# Refining a minibinder against a Bacteroidota glycosyl transferase

The target was a glycosyl transferase family protein from Bacteroidota, possibly a single domain of it. Its binding site lay along a beta strand and took in a neighbouring helix and parts of nearby strands and loops.

Target sequence: MDISIVIPLFNEAESLPELHRWINQVMRNHHFEYETIFIDDGSTDDSWSIIEKLQKDDPRVRGIRFRRNYGKSAALNVGFEHTQGDVVITMDADLQDSPEEIPELYKLIKSEGYDLVSGWKKKRYDPISKTIPTKLYNYVTSKMSGIQLHDMNCGLKAYTSDVVKNIEVYGEMHRYIPVIAKWAGFKKNR

Starting binder, 63 residues: MSEEEELAVVRDIVEFVPNVEEVFLMLRRGRYYALVRYIDRGRRRAVLYRVVGRGRFLELREV

Folding the sequences together gives this model.
Amino acid sequence: MDISIVIPLFNEAESLPELHRWINQVMRNHHFEYETIFIDDGSTDDSWSIIEKLQKDDPRVRGIRFRRNYGKSAALNVGFEHTQGDVVITMDADLQDSPEEIPELYKLIKSEGYDLVSGWKKKRYDPISKTIPTKLYNYVTSKMSGIQLHDMNCGLKAYTSDVVKNIEVYGEMHRYIPVIAKWAGFKKNR
Amino acid sequence: MSEEEELAVVRDIVEFVPNVEEVFLMLRRGRYYALVRYIDRGRRRAVLYRVVGRGRFLELREV
Repeated sequence: MDISIVIPLFNEAESLPELHRWINQVMRNHHFEYETIFIDDGSTDDSWSIIEKLQKDDPRVRGIRFRRNYGKSAALNVGFEHTQGDVVITMDADLQDSPEEIPELYKLIKSEGYDLVSGWKKKRYDPISKTIPTKLYNYVTSKMSGIQLHDMNCGLKAYTSDVVKNIEVYGEMHRYIPVIAKWAGFKKNR
Repeated sequence: MSEEEELAVVRDIVEFVPNVEEVFLMLRRGRYYALVRYIDRGRRRAVLYRVVGRGRFLELREV
């Protein structure tokens, strides 16, 4: 199995069907052998019902449900215990991250020998959300050289199987995965 | 590297390299790397750095 996709979620019923279809399209187009593991972190909407239907209709889908919300790090930890893929990808369920990035992350791990990859992308401003008119925004940015749009978001993360099997992510600890992986000494298996 | 440390590295890269679109922070054999994609005169470019130092200043070496 090439790829395990681990998706922690809380109240994402509206995005789950599209996300599932999009993942499947990318994985099949690149001929990956894959699984998708949804971790329902205590949703109160229809998220779990949708996951159950996806699991019934698609043998590559597995759902795990928490009784209540325990947080993203706990969901990731449980998901990592169940992965069978050589490369583990984590992504959010809100459609802000694109599955189209997965093939490159896989190549960085498998072909270029990285143990962990963390993707950072330029954040797009929402003029309505910022209440700044587009013309004013463009004028200010063009006149104030050296002011950078440095709002970068952390997106998809990719790991070797060894990294995720030899570390523990607990509570709000998912941001420490790279540090924990270094201390776990996972290289000795190879 | 914590997320806060990652953000600090990314922020410094964005100030040094113009028109950054994306940064991959990567770990291999205990060493950190940054693959930086940016726009130069309407063309997409990439450069690979090794993160050498993170003390008072970020030190990068092109690979």

Every effect reported here was judged from a predicted interface, so structures and outcomes alike were computed rather than measured. Each design made one or two swaps in the template, meaning the best design up to that point, and was compared with it.

## The first helix and the pairing strand

The first design combined E6D and Y33L. E6, in the binder's first helix, had hydrogen-bonded to target S118 and W120, rested against that tryptophan and formed a salt bridge with target K157. Binder Y33 had leaned on target Y114. Predicted affinity following the swaps turned out much lower, and the template stayed as it was. The variant could not be placed reliably on the target. Aspartate keeps the charge but is one carbon shorter, so it may have fallen short of its partners, though losing the tyrosine ring could also have mattered.

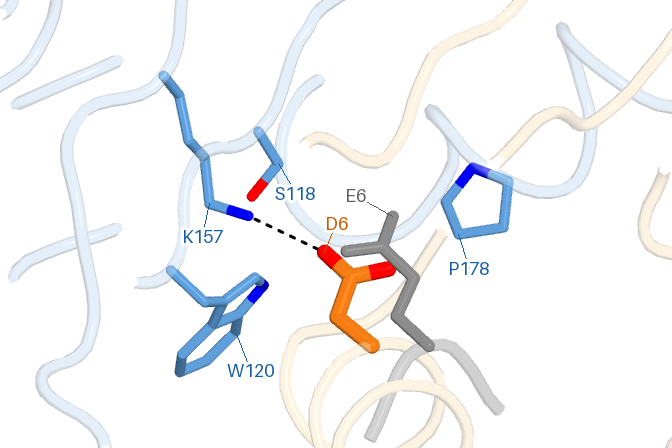
E6D near target S118, W120 and K157, with the old side chain gray, the new one orange and the target's residues blue. Dashes in these pictures mark polar contacts in a single prediction; the text follows the consensus of the predictions, so the two can differ.

The next design carried L25E and Y33F. Binder L25, in the first strand, had paired its backbone with target S118 and laid its side chain against target W120, while Y33 had met target Y114. The predicted consequence was greatly weakened binding, and no dependable bound structure emerged. A charge in place of a hydrophobic contact was the likelier culprit, since Y33F removed only a hydroxyl, but neither swap was tested alone.

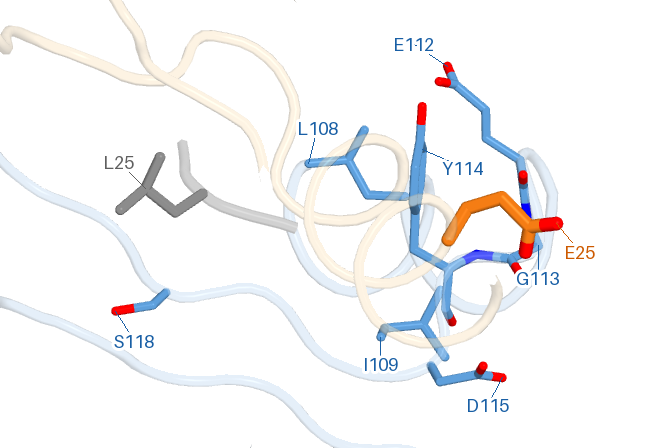
L25E laid onto the template's pose, with target residues including L108, Y114 and S118.

V20G removed a binder loop side chain that had only grazed target K122 and M152. Against the template, modelled binding was weaker, and the binder's position became uncertain. Such light contacts hardly explained the loss. Glycine may have loosened the loop leading into the first strand.

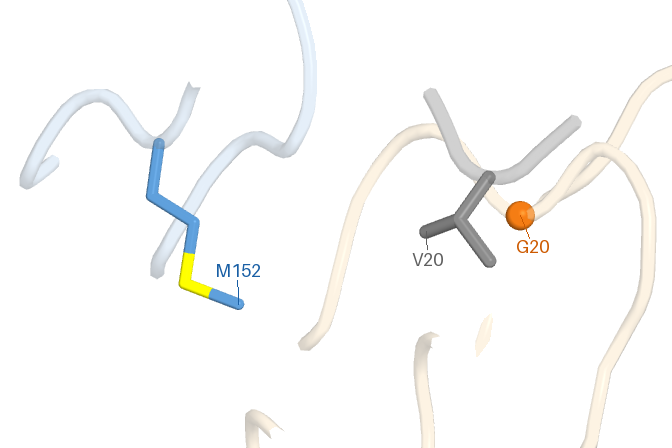
V20G beside target M152.

E6P came with L27V. Binder E6 had engaged target S118, W120 and K157, and L27 had made backbone hydrogen bonds with target D115 and L116. Under these swaps, computed affinity went down sharply, leaving no trustworthy model of the contacts. Proline cannot reproduce glutamate's polar bonds and tends to disturb helices, while the branched valine may have fitted poorly at its own position.

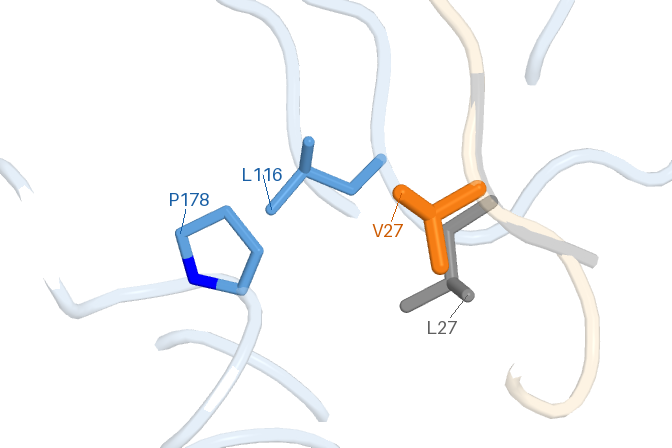
L27V superimposed on the template's pose, near target L116 and P178.

S2I and R28A changed a binder serine that had brushed target V179 and an arginine that had lain against target G113 and Y114. On a quick pass through the prediction, the pair seemed to hurt binding badly. No clear docking arrangement was found. Alanine probably could not cover the target loop as arginine's long side chain had, although S2I may have contributed.

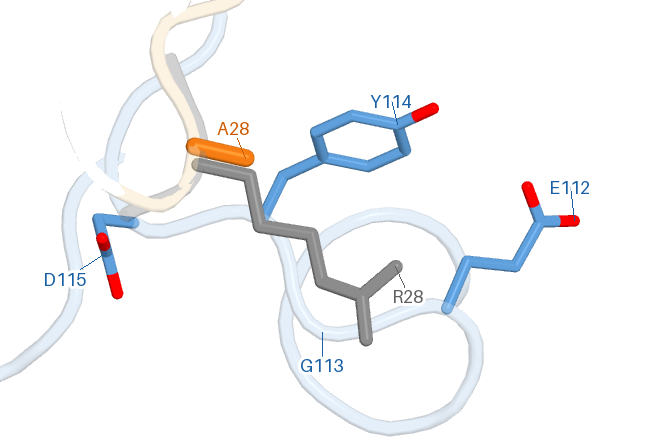
R28A overlaid on the template's pose, beside target E112, G113, Y114 and D115.

Another design joined E3Y to Y33L. Binder E3 had rested on target R175, and Y33 on target Y114. The computed outcome was a less stable complex, with no well-defined placement. Both designs containing Y33L had now lost ground, which suggested that an aromatic ring suited target Y114, though each had carried another swap.

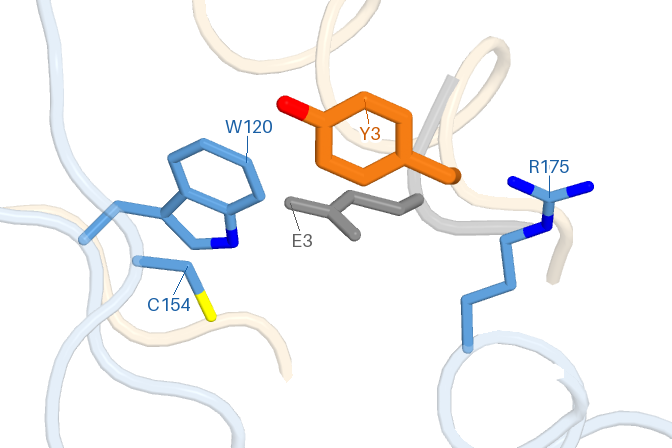
E3Y laid onto the template's pose, near target W120, C154 and R175.

R11I was paired with L25T. Binder R11 had made no lasting contact, whereas L25 had paired with target S118 and covered part of target W120. Expected affinity following the swaps turned out far lower, and the bound geometry was unresolved. Threonine, like glutamate before it, offered less hydrophobic surface than leucine, a plausible reason even though R11I could not be excluded. The starting design remained the template.

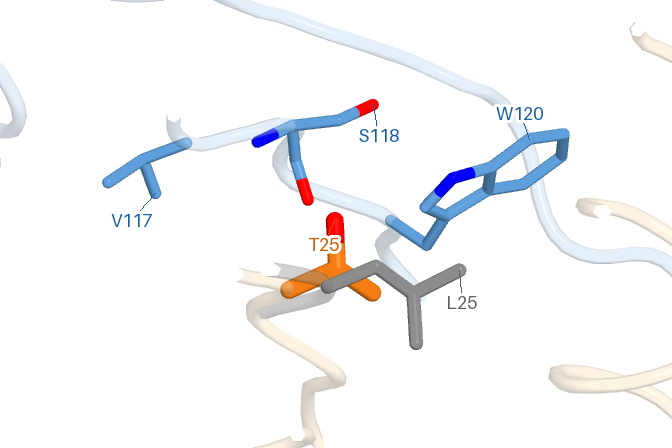
L25T superimposed on the template's pose, with target V117, S118 and W120.

## Around target E104, W120 and M152

V14E and F24L were made together. Binder V14 had sat against target M152, and the ring of F24 against target E104, L105, V117 and G119. The predicted consequence was greatly strengthened binding, and this design became the template.

Binder E14 still lay against target M152, while L24 only skimmed the ring's former partners, along with target L108 and S118. The binder shifted on the target, and its E22 lost a salt bridge to target K121. The smaller leucine may have let the paired strands settle together more comfortably, but the gain could not be assigned to either swap. Lighter contact at one position had not meant a poorer design.

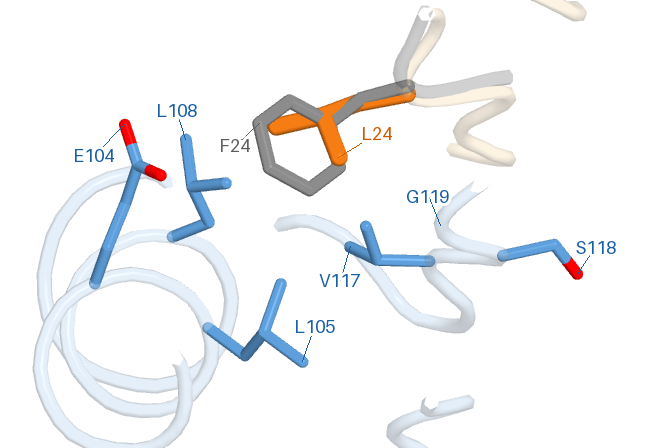
F24L among target E104, L105, L108, V117, S118 and G119.

L24H and R37Y replaced that lightly touching leucine and a binder arginine that had formed a salt bridge with target E104. Compared with the new template, predicted binding was much weaker, and the variant had no reliable placement. A polar ring facing the target's leucines and valine, the loss of the charge pair, or both could have been responsible.

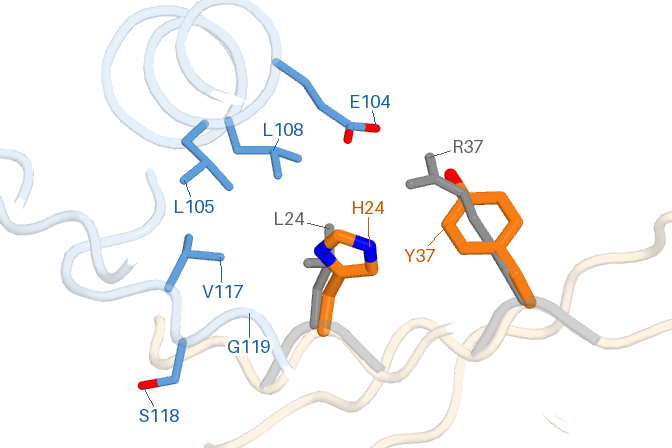
L24H and R37Y overlaid on the template's pose, near target E104, L105, L108 and V117.

E6K and L7A altered neighbours in the binder's helix. Both had rested on target W120, and E6 had also bonded to target S118 and K157. Under the pair, modelled affinity went down steeply, and the new contacts could not be established. Lysine presumably put a positive charge beside target K157, while alanine offered the tryptophan less cover. Every replacement tried at binder position 6 had removed or repositioned its carboxylate.

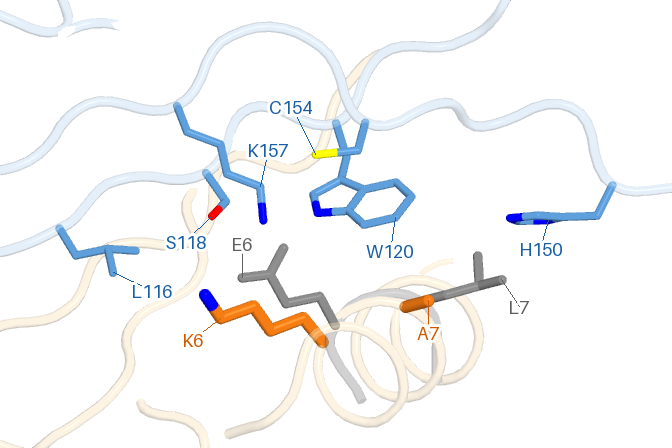
E6K and L7A laid onto the template's pose, with target residues including S118, W120 and K157.

E14K, made alone, reversed the charge of the binder residue lying against target M152. At a glance, the swap seemed to hurt predicted binding severely, and no convincing complex was obtained. This showed that position 14 was sensitive, but the contacts did not explain why, since the glutamate had shown no salt bridge to the target.

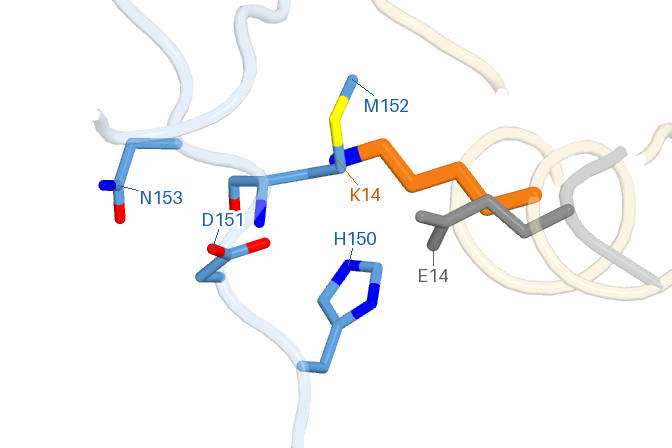
E14K superimposed on the template's pose, near target H150, D151, M152 and N153.

E22Q neutralized a binder glutamate that had leaned on target K121 while sitting close to the like charges of target E101 and E104. The computed outcome was a complex of about the same stability, so the swap was not kept. Q22 made only glancing contact with target E101, W120, K121 and M152. Relief from repulsion may have been offset by looser contact with the lysine.

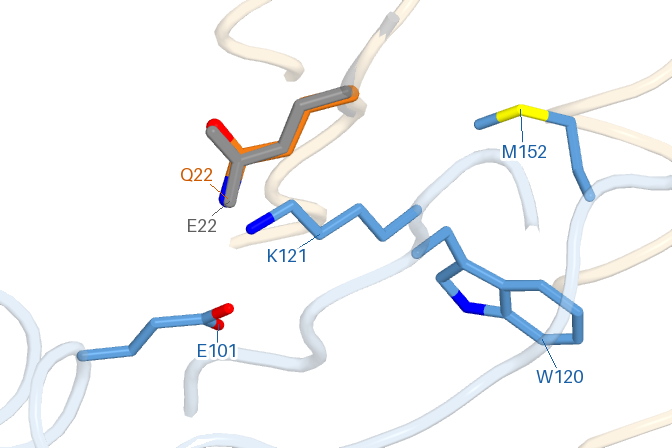
E22Q with target E101, W120, K121 and M152.

E14F and R37F put aromatic rings where the binder had touched target M152 and formed its salt bridge with target E104. Predicted affinity following these swaps turned out much lower, with no settled binding position. Phenylalanine could not keep the salt bridge, but position 14 had already proved sensitive, so either change might have accounted for the drop.

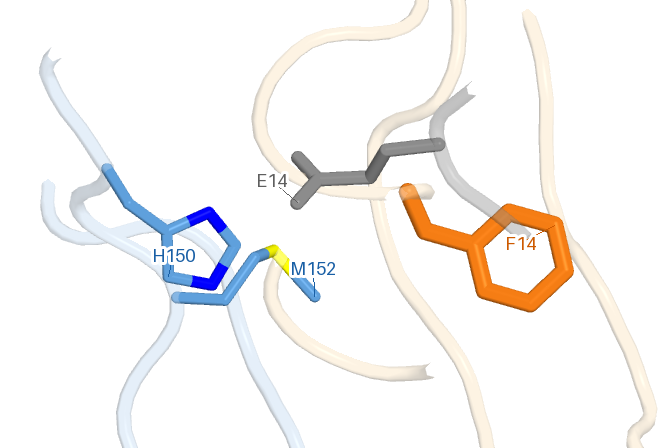
E14F overlaid on the template's pose, beside target H150 and M152.

## The interface rim and the first strand

E4A and Y32W changed residues in the binder's first helix and second strand, neither of which had touched the target consistently. The modelled consequence was strengthened binding, and both swaps entered the template. A4 still made no regular contact, but W32 now rested against target L116. The larger ring probably reached hydrophobic surface that tyrosine had missed, although alanine may also have helped by favoring the helix.

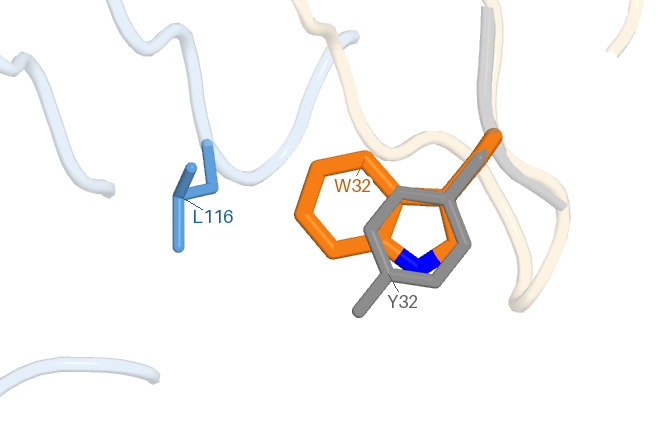
Y32W beside target L116.

E59Y changed a residue in the binder's fourth strand that had no persistent contact with the target. Against the template, predicted binding was stronger, and the swap was carried forward. The tyrosine made no lasting contact either, so the interface offered no explanation. An indirect effect on the binder's fold or net charge was possible.

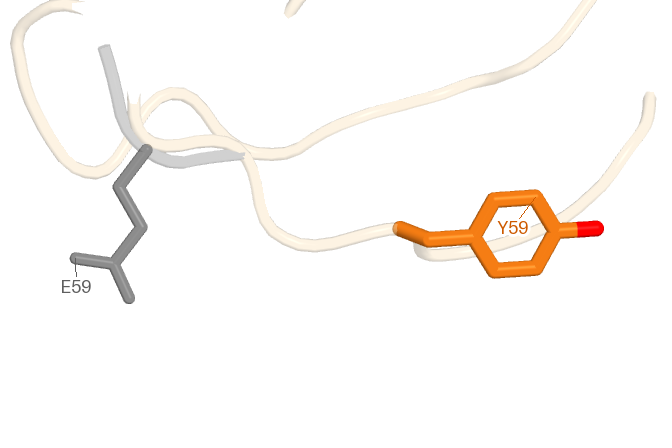
E59Y with the old binder laid onto the new pose and no target residue close enough to be drawn.

L24Y was combined with L27G. Binder L24 had skimmed the patch around target L105, L108 and V117, and L27 had paired its backbone with target D115 and L116. Under these swaps, expected affinity went down greatly, and the template was retained.

Binder Y24 hydrogen-bonded to target E104 and pressed against the patch, while G27 kept the backbone bonds. Binder E22 regained its salt bridge with target K121, E3 moved from target K157 to W120, and R11 lost a salt bridge it had by then formed with target D151. The bulky ring may have nudged the binder from a better position, or glycine may have made the strand too flexible.

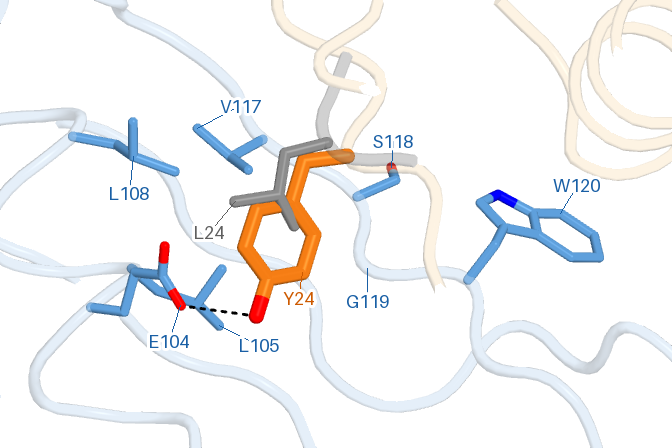
L24Y among target residues including E104, L105, L108 and V117.

F16L was tried with E22Q. Binder F16, in the helix, had made no regular target contact, while E22 had lain against target K121 and near the like charge of target E101. On a first look, the pair seemed to help computed binding, and it became the template. L16 stayed out of steady contact, and Q22 again just brushed target E101, W120, K121 and M152. Because E22Q alone had been neutral, F16L may have helped through the binder's own packing, but the template had changed since that comparison.

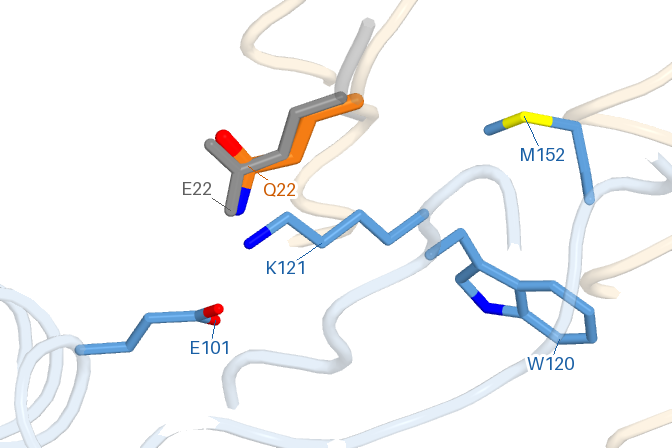
E22Q near target E101, W120, K121 and M152.

L24R and R37D changed the binder leucine that had grazed the patch around target V117 and the arginine that had paired with target E104. The predicted outcome was a far less stable complex, and the swaps were dropped. Binder R24 took over the salt bridge to target E104 and lay against target V117, D37 had no steady partner, and binder E21 gained a salt bridge with target K122. Relocating the charge pair apparently did not preserve its value, perhaps because arginine crowded a largely hydrophobic patch or aspartate was unwelcome near the target's acidic helix.

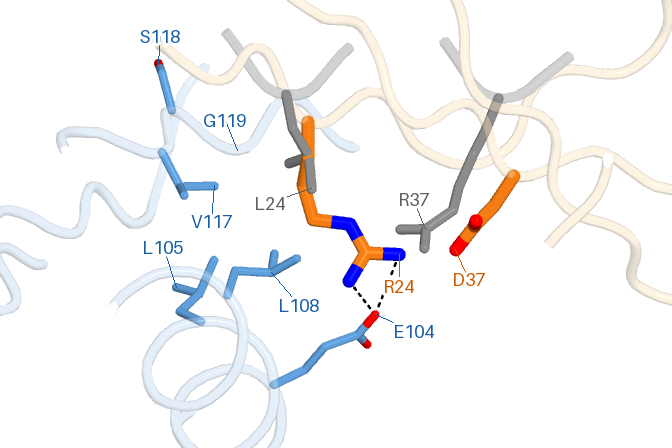
L24R and R37D with target residues including E104, L105, L108 and V117.

## The whole interface

The best design was the one produced by F16L and E22Q, and its predicted binding was far better than that of the start. In all, it carried E4A, V14E, F16L, E22Q, F24L, Y32W and E59Y, and its interface was modelled with confidence.

Final sequence: MSEAEELAVVRDIEELVPNVEQVLLMLRRGRWYALVRYIDRGRRRAVLYRVVGRGRFLYLREV

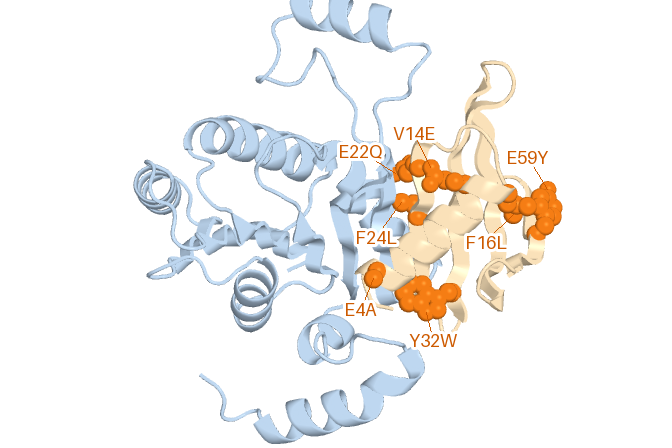
The final complex, with the target pale blue, the binder pale orange and the side chains that differ from the start as orange spheres.

The predictions favored a binder that paired a strand with the target's, with the backbones of binder E21, V23, L25 and L27 bonding to target K122, W120, S118, L116 and D115. Hydrophobic side chains at binder positions 7, 10 and 25 gathered around target W120. A glutamate at binder position 6 reached target S118, W120 and K157, and an arginine at 37 paired with target E104. Binder M26, R28 and Y33 covered target Y114, with R28 also bonding to the backbone of target E112.

Among the changes, the predictions favored a medium-sized aliphatic residue at binder position 24 together with glutamate at 14, and a large aromatic at 32 against target L116. Neutral glutamine was acceptable at 22, while A4, L16 and Y59 accompanied gains without steady target contact.

They disfavored lysine at binder position 14 and glycine at 20, each tested alone. On the less certain evidence of paired swaps, they also argued against replacing binder E6 or R37, putting polar or charged side chains at 24 or 25, and trimming those at 7, 27, 28 or 33.